# Fitting a small helical binder to the ribonuclease P protein

How does a small protein hold on to a surface where greasy and charged side chains sit side by side? At this site on the ribonuclease P protein component from Pseudomonadota, leucines, a valine and aromatic rings lie among lysines and an arginine. A binder has to cover the nonpolar parts while leaving the charges access to water or to a partner.

Target sequence: MTFSRDHRLLTPADYKAVFDGTTCKASAPLILLLARVNTLSQPRLGLVIAKKHVRRAVDRNRIKRIARESFRHHQDLLGNLDIVILARKGLGDLDNAQLHALYQDMWRRLARSASKRARSLNSGPPSSNA

Starting binder, a 64-residue minibinder: QNEFEKYLSAFKTLAKALKEDGNKIELSDLEILVDFLFSKDSKKRERYKKKLLEALEKFLKELQ

A model of the two together, with the target as the first chain:
Amino acid sequence: MTFSRDHRLLTPADYKAVFDGTTCKASAPLILLLARVNTLSQPRLGLVIAKKHVRRAVDRNRIKRIARESFRHHQDLLGNLDIVILARKGLGDLDNAQLHALYQDMWRRLARSASKRARSLNSGPPSSNA
Amino acid sequence: QNEFEKYLSAFKTLAKALKEDGNKIELSDLEILVDFLFSKDSKKRERYKKKLLEALEKFLKELQ
């Protein structure tokens, strides 16, 4: 699995659509996730990491790399969500293991919310997937 | 102007949705998102961003 253009939010309009139509959310002291159901057959990821929240470029790049790696490994769980990660102050202080654990927890919270909504709206033959 | 109102509406909707779920959204979160969306700004867009953030700050205070 790769982090290709098809798995990325590319334009300001892509990001605005998530903000305008957020249906799933997860918030923790160091990170905020916003998501909306998309019309694609796969999830997409965008990251917003401001210098004033994560001062050093090496930490911003590390945060992005681990997010994309974790996202790649959780695509089945994430279904058709367009997801924006917003880094809060202090996220860069987490080590790699802490970042992986945080992302996994946040994906699971998003997927649970999206799965509940999908089951309540769609009681037909589709199984446990979207 | 039309663009301004669309972004203002989108961010107001986001702030309300987050508050309803017991999440906190701060002006600093919104500032980061606004700066991200307008990162290739001219001086005209910078004044526009400032007005947008001022409106959002007022709105967040009203949500309190």
């Amino acid at each position: 699995m790769t982090f290709s253009r098809d798995h990325r939010l590319l334009t300001p309009a892509d990001y605005k659509a998530v903000f305008d139509g957020t249906t799933c959310k997860a918030s923790a002291p160091l990170i905020l996730l916003l998501a909306r159901v998309n019309t694609l057959s796969q999830p997409r990821l965008g990251l917003v990491i401001a210098k004033k929240h994560v001062r050093r470029a090496v930490d911003r790049n590390r945060i992005k790399r681990i997010a994309r790696e974790s996202f790649r490994h959780h695509q089945d769980l994430l279904g058709n969500l367009d997801i924006v990660i917003l880094a809060r102050k202090g996220l860069g202080d987490l080590d790699n293991a802490q970042l992986h654990a945080l992302y996994q927890d946040m994906w699971r919270r998003l997927a649970r919310s999206a799965s509940k909504r999908a089951r309540s709206l769609n009681s037909g033959p589709p199984s446990s997937n979207a | 102007q039309n663009e301004f109102e669309k972004y203002l509406s989108a961010f107001k909707t986001l702030a309300k949705a987050l508050k309803e779920d017991g999440n906190k959204i701060e002006l600093s979160d919104l500032e980061i998102l606004v700066d991200f969306l307008f990162s290739k700004d001219s001086k005209k867009r910078e004044r526009y961003k400032k007005k947008l953030l001022e409106a959002l700050e007022k709105f967040l205070k009203e949500l309190q």

Every structure and binding outcome here is a computed prediction, not a measurement. Each variant is built on and compared with the reference, the best design up to that point.

## The two contact helices and their connecting loop

Q: What does A10M + F36V do to the starting design?

A: Computed binding goes up by a large margin. In binder helix 1, A10 meets only target D20, while the longer methionine also reaches K16 and F19. In helix 2, valine keeps the phenylalanine's contacts with target Y15 and V48 and adds F19. Better coverage of that ring is a plausible explanation, though neither change is tested alone. Both are carried into the new reference.

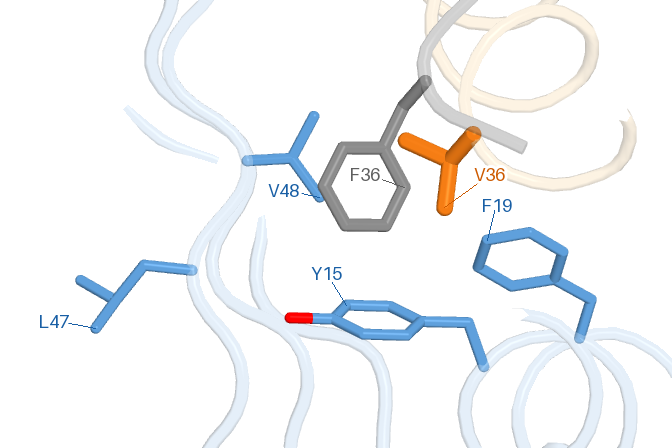
F36V near target Y15, F19 and V48, with the old side chain in gray, the new one in orange and target residues in blue. The close-ups each come from a single predicted structure, whose polar contacts are dashed; the text counts only contacts that most of the models share.

Q: How does M10H + I25D + S28L + V36W fare?

A: It is predicted to be strongly deleterious, and no reliable binding arrangement emerges. Binder I25 and S28 only graze the target, whereas M10 and V36 both lean on target F19. A polar histidine and a bulky tryptophan may fit poorly there, but the causes cannot be separated.

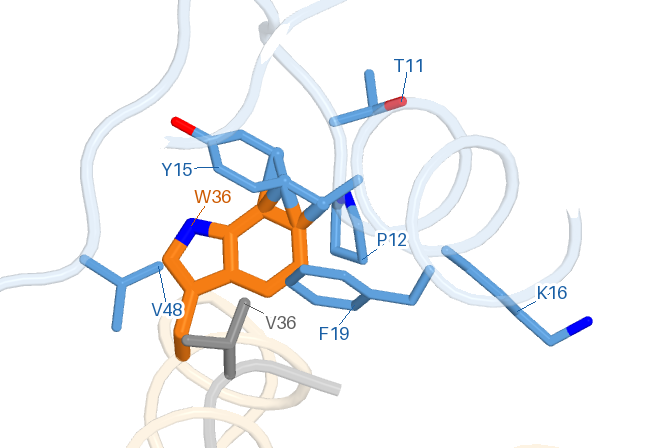
V36W with target P12, Y15, F19 and V48.

Q: What happens with L18P + E31I?

A: Computed binding falls steeply, leaving the binder's placement uncertain. Binder L18 normally rests against target K25 and L34, and E31 forms a salt bridge with target K52. Proline lacks the backbone NH that a helix needs and isoleucine cannot pair with a charge, so either could be responsible.

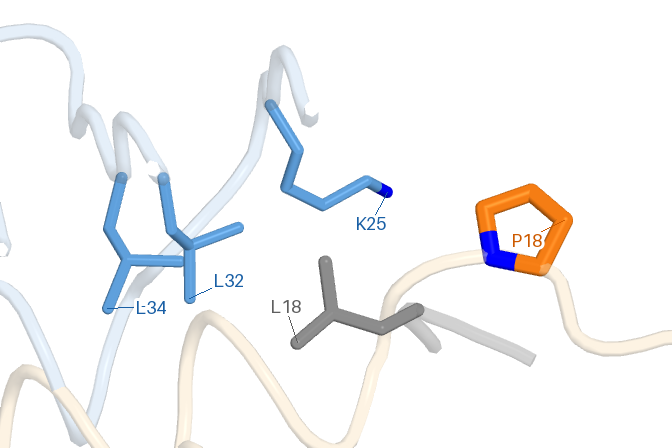
L18P, overlaid on the reference pose, with target K25, L32 and L34.

Q: And Y7M + D29F?

A: The pair is predicted to be very damaging, with no dependable model of the complex. Binder Y7 merely brushes target K16, but D29, in helix 2, touches target L86 and pairs with R88. Losing that salt bridge seems the likelier problem.

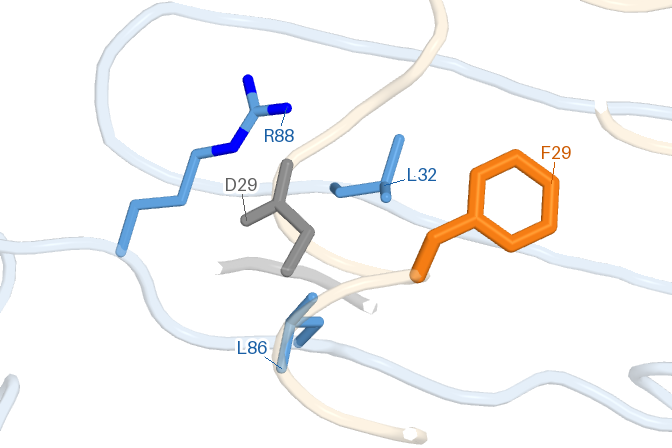
D29F, overlaid on the reference pose, with target L32, L86 and R88.

## The nonpolar side chains facing the target's sheet

Q: What is the effect of I32T + L33V in helix 2?

A: Computed binding goes down sharply. Binder I32 spans target V48, A50, K52, H53 and L86, and of these the smaller, more polar threonine keeps only V48. Valine at 33 still meets target F19. The shrunken footprint at 32 probably matters, although valine may carry its own cost.

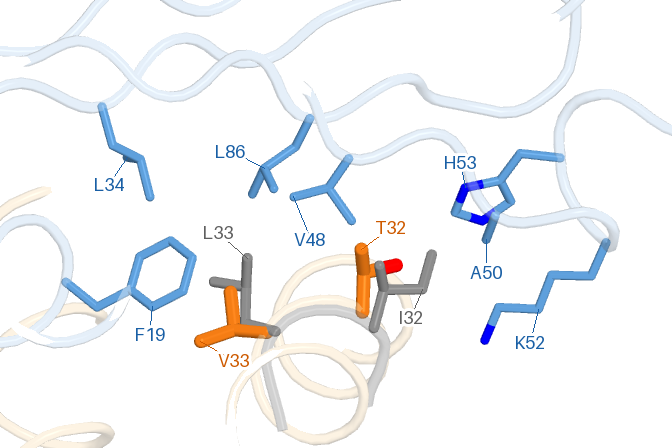
I32T + L33V with target F19, V48, A50, K52, H53 and L86.

Q: Where does L18F + L37E lead?

A: It is predicted to be deleterious. Phenylalanine keeps the leucine's contacts with target K25 and L34 and adds target L32, while E37 turns a contact with target K16 into a salt bridge. Elsewhere, binder M10 loses target K16 and binder F11 loses F19. The local gains may come at the expense of how helix 1 sits.

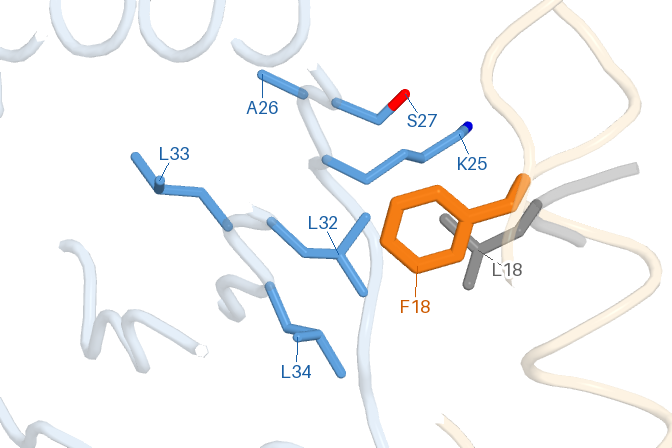
L18F with target K25, L32 and L34.

Q: What does L33I do on its own?

A: This change is predicted to be highly damaging. Isoleucine retains target F19 and adds L86, but binder F11 loses target F19, L18 loses target L34, and N23 loses its hydrogen bond to the backbone of target S27. Like valine, isoleucine branches right beside the backbone, which may shift the helix and unsettle these other contacts.

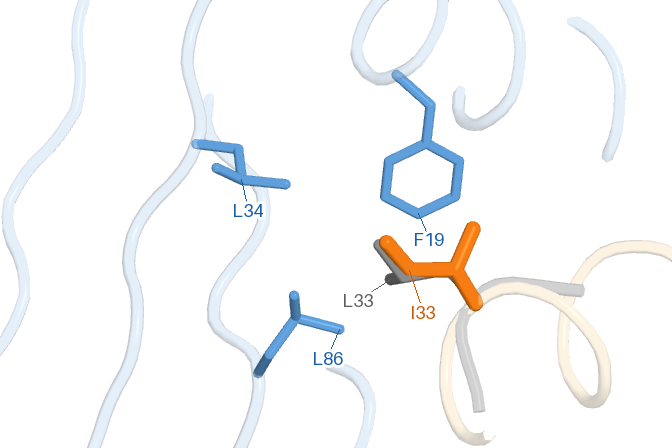
L33I with target F19, L34 and L86.

Q: How does helix 1 respond to L14T + L18T?

A: Computed binding drops heavily, and no convincing complex is found. Both leucines cover target L34, with L14 also reaching T22 and L18 reaching K25. Threonines offer less nonpolar surface and favor helices less, which probably weakens this face.

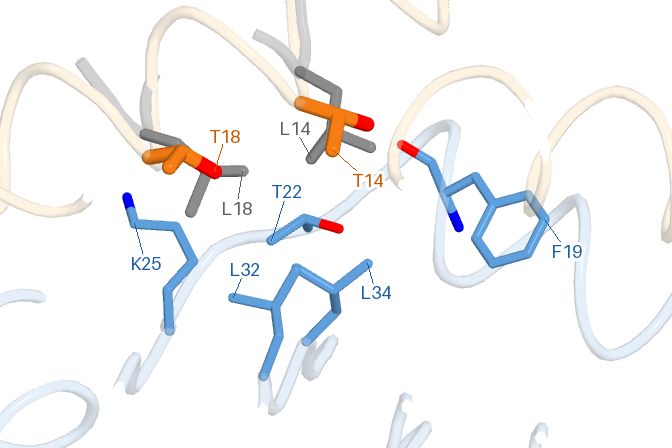
L14T + L18T, overlaid on the reference pose, with target T22, K25 and L34.

## Around target F19, K25 and R88

Q: What comes of M10E + D21W + K24N + D29W?

A: The combination is predicted to be severely deleterious, with the binder's position unresolved. It puts a negative charge where M10 meets target F19 and D20, and replaces the acids beside target K25 and R88 with large rings. Any of these could hurt. Binder K24 bonds to target R88 through the backbone, so its side chain may matter less.

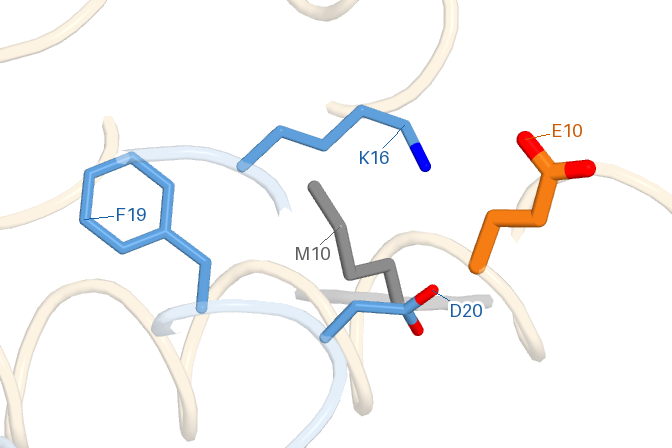
M10E, overlaid on the reference pose, with target K16, F19 and D20.

Q: What about D21Y + V36M?

A: Computed binding goes far down, and the modelled arrangement is unreliable. Tyrosine removes the negative charge beside target K25, while methionine lengthens the side chain lodged among target Y15, F19 and V48. Lost charge complementarity and a poorer fit are both possible.

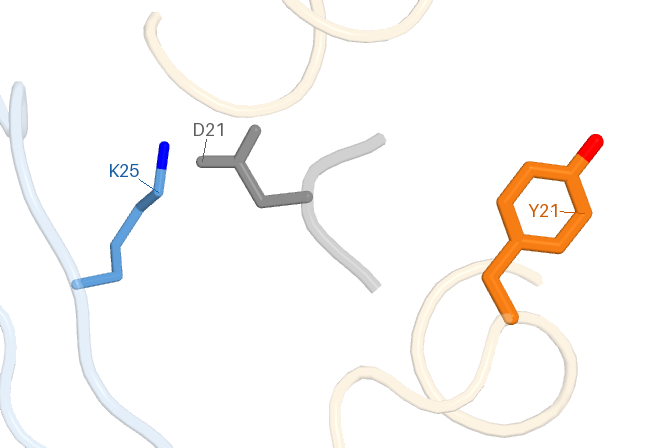
D21Y, overlaid on the reference pose, with target K25.

Q: How does L33M alone compare with the reference?

A: It is predicted to be beneficial. Where leucine meets only target F19, methionine also reaches L34 and L86. A few neighboring contacts are traded, and binder F11 again leaves target F19, so that loss alone cannot explain the isoleucine result. A flexible, unbranched chain apparently fills this space better than a branched one. L33M joins the reference.

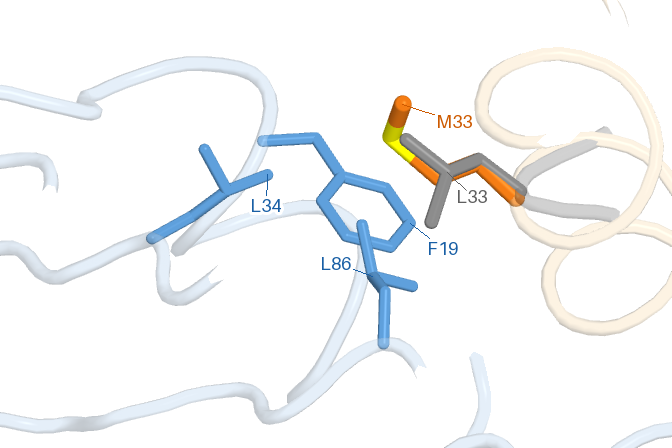
L33M with target F19, L34 and L86.

## The loop and its flanking helices

Q: What does N23E do in the binder's loop?

A: The change is predicted to be neutral. Glutamate preserves the hydrogen bond to the backbone of target S27, adds another to that serine, touches target K25 and A26, and forms a salt bridge with R109. Binder L14, meanwhile, loses target F19. The new polar contacts may only repay the cost of displacing water. The reference keeps N23.

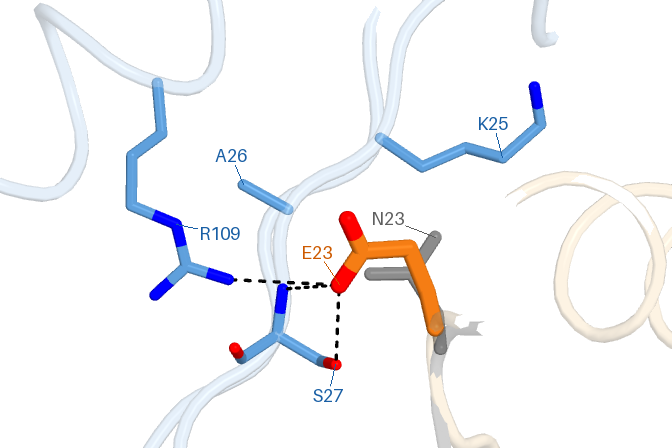
N23E with target K25, A26, S27 and R109.

Q: How does L18V + I32M + L37N + Y48I turn out?

A: It is predicted to be tolerated, with no clear gain. M32 keeps target V48, H53 and L86 and extends to A50 and A87. However, V18 loses target L34, and N37 swaps contacts with target K16 and F19 for a hydrogen bond to the P12 backbone. Binder position 48, in helix 3, has no consistent contact either way. Gains and losses may cancel, and the reference is unchanged.

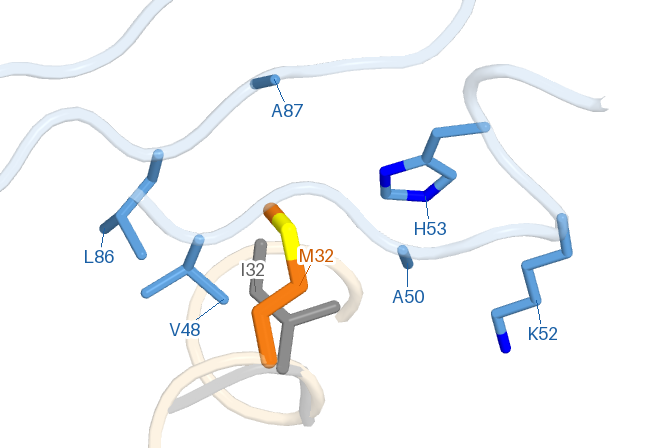
I32M with target V48, A50, H53, L86 and A87.

Q: What follows from D21L + S28K + V36E + S39G?

A: Computed binding plunges, with no trustworthy placement. Binder S28 and S39 are peripheral, but D21L removes a salt bridge to target K25, and V36E puts a charge among target Y15, F19 and V48. Those two are the more likely culprits.

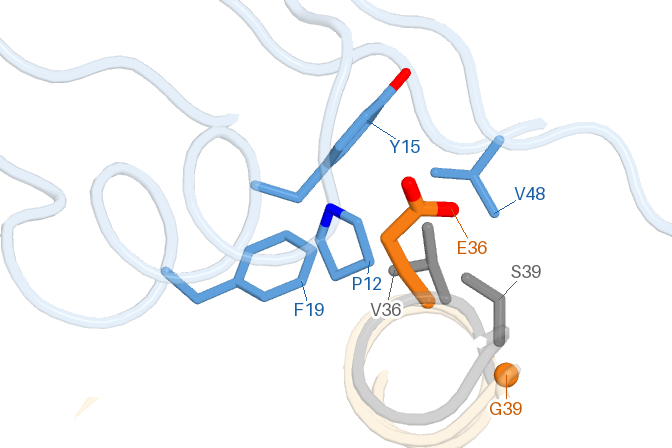
V36E + S39G, overlaid on the reference pose, with target P12, Y15, F19 and V48.

Q: And M10L + L14F + K24A + E31Y?

A: The set is predicted to be very deleterious, and the complex is poorly defined. Binder positions 10 and 14 both face target F19, and although they stay nonpolar, their new shapes may not fit. Tyrosine also forfeits E31's salt bridge to target K52, while alanine could in principle keep K24's backbone bonds. No single cause is isolated.

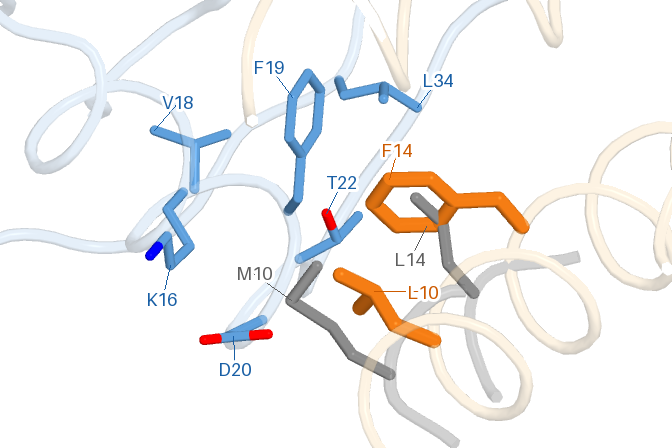
L14F + M10L with target K16, F19, D20, T22 and L34.

## The charged rim

Q: What is the result of Y7D + D29E?

A: Computed binding goes down. D7 gains a salt bridge where tyrosine lay against target K16. E29 keeps the bridge to target R88 but leans on L86 and R88 instead of target L32. Elsewhere, binder N23 loses its bond to target S27, I32 trades target V48 for A50 and K52, and V36 loses target F19. The longer acid may displace helix 2, though Y7D could also contribute.

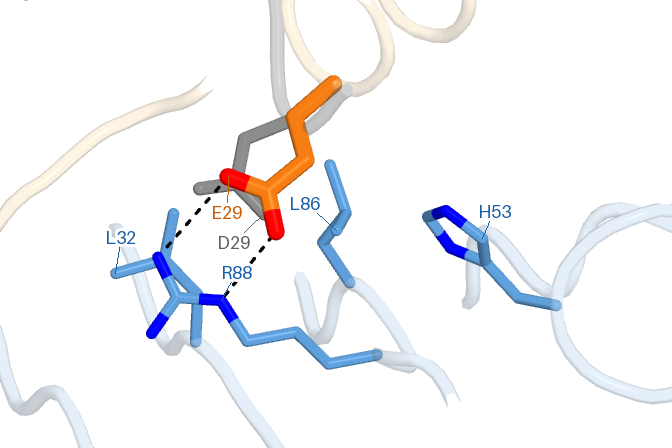
D29E with target L32, H53, L86 and R88.

Q: How does A17S + K24E + I25V + D29R perform?

A: It is predicted to be strongly damaging, and no credible pose results. Binder A17 and I25 lie at the fringe of the interface, and K24 bonds through backbone atoms. D29R replaces the acid paired with target R88 by another positive charge, making repulsion the leading suspect.

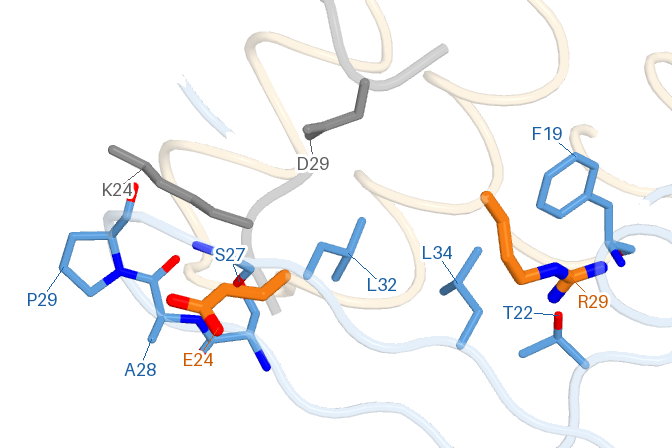
K24E + D29R, overlaid on the reference pose, with target S27, P29 and L32.

Q: How does A17S + K24E + E26R + I32M perform?

A: This set is predicted to be advantageous. S17 hydrogen-bonds to target K25, which alanine only grazed. E24 keeps the backbone bond to target R88, though not the one to S27. R26, replacing a glutamate with little contact, bonds to the backbone of target P29 and lies against R88 despite their like charges. M32 again adds target A50 and A87. The credit cannot be divided, but A17S and K24E evidently can be accommodated, which strengthens the case against D29R. All four changes are kept.

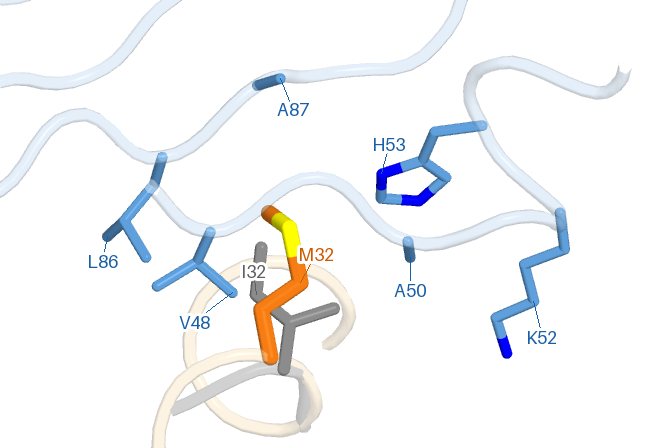
I32M with target V48, A50, H53, L86 and A87.

## What this target wants

The best design overall carries A10M + A17S + K24E + E26R + I32M + L33M + F36V. Its predicted binding is far better than the starting design's, and its interface is modelled with confidence.

Final binder: QNEFEKYLSMFKTLAKSLKEDGNEIRLSDLEMMVDVLFSKDSKKRERYKKKLLEALEKFLKELQ

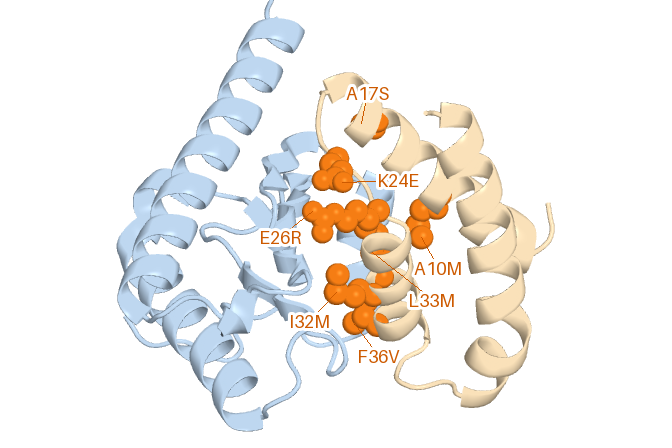
The final complex, with the target in pale blue, the binder in pale orange and side chains that differ from the start as orange spheres.

The predictions favor a closely fitted nonpolar center. Binder M10, L14, M33 and V36 surround target F19, while L14, L18 and M33 cover target L34, and M32 spreads across V48, A50, H53, L86 and A87. The clearest evidence is for methionine at 33, since that change is tested alone. Elsewhere they lean toward flexible methionines at 10 and 32, leucines at 14 and 18, and compact valine at 36.

Around this center, they favor acids at binder positions 21, 29 and 31, facing target K25, R88 and K52, with aspartate the best supported choice at 29. Binder S17 and the loop residues N23, E24 and R26 supply hydrogen bonds to target K25, S27, R88 and P29, respectively.

The predictions argue against isoleucine at 33 and, less directly because other changes came along, against valine there, bulk or charge at 36, threonine in the nonpolar center, proline in helix 1 and removal of the rim acids. An extra salt bridge does not by itself ensure better computed binding, so each new contact should be weighed against what it disturbs nearby.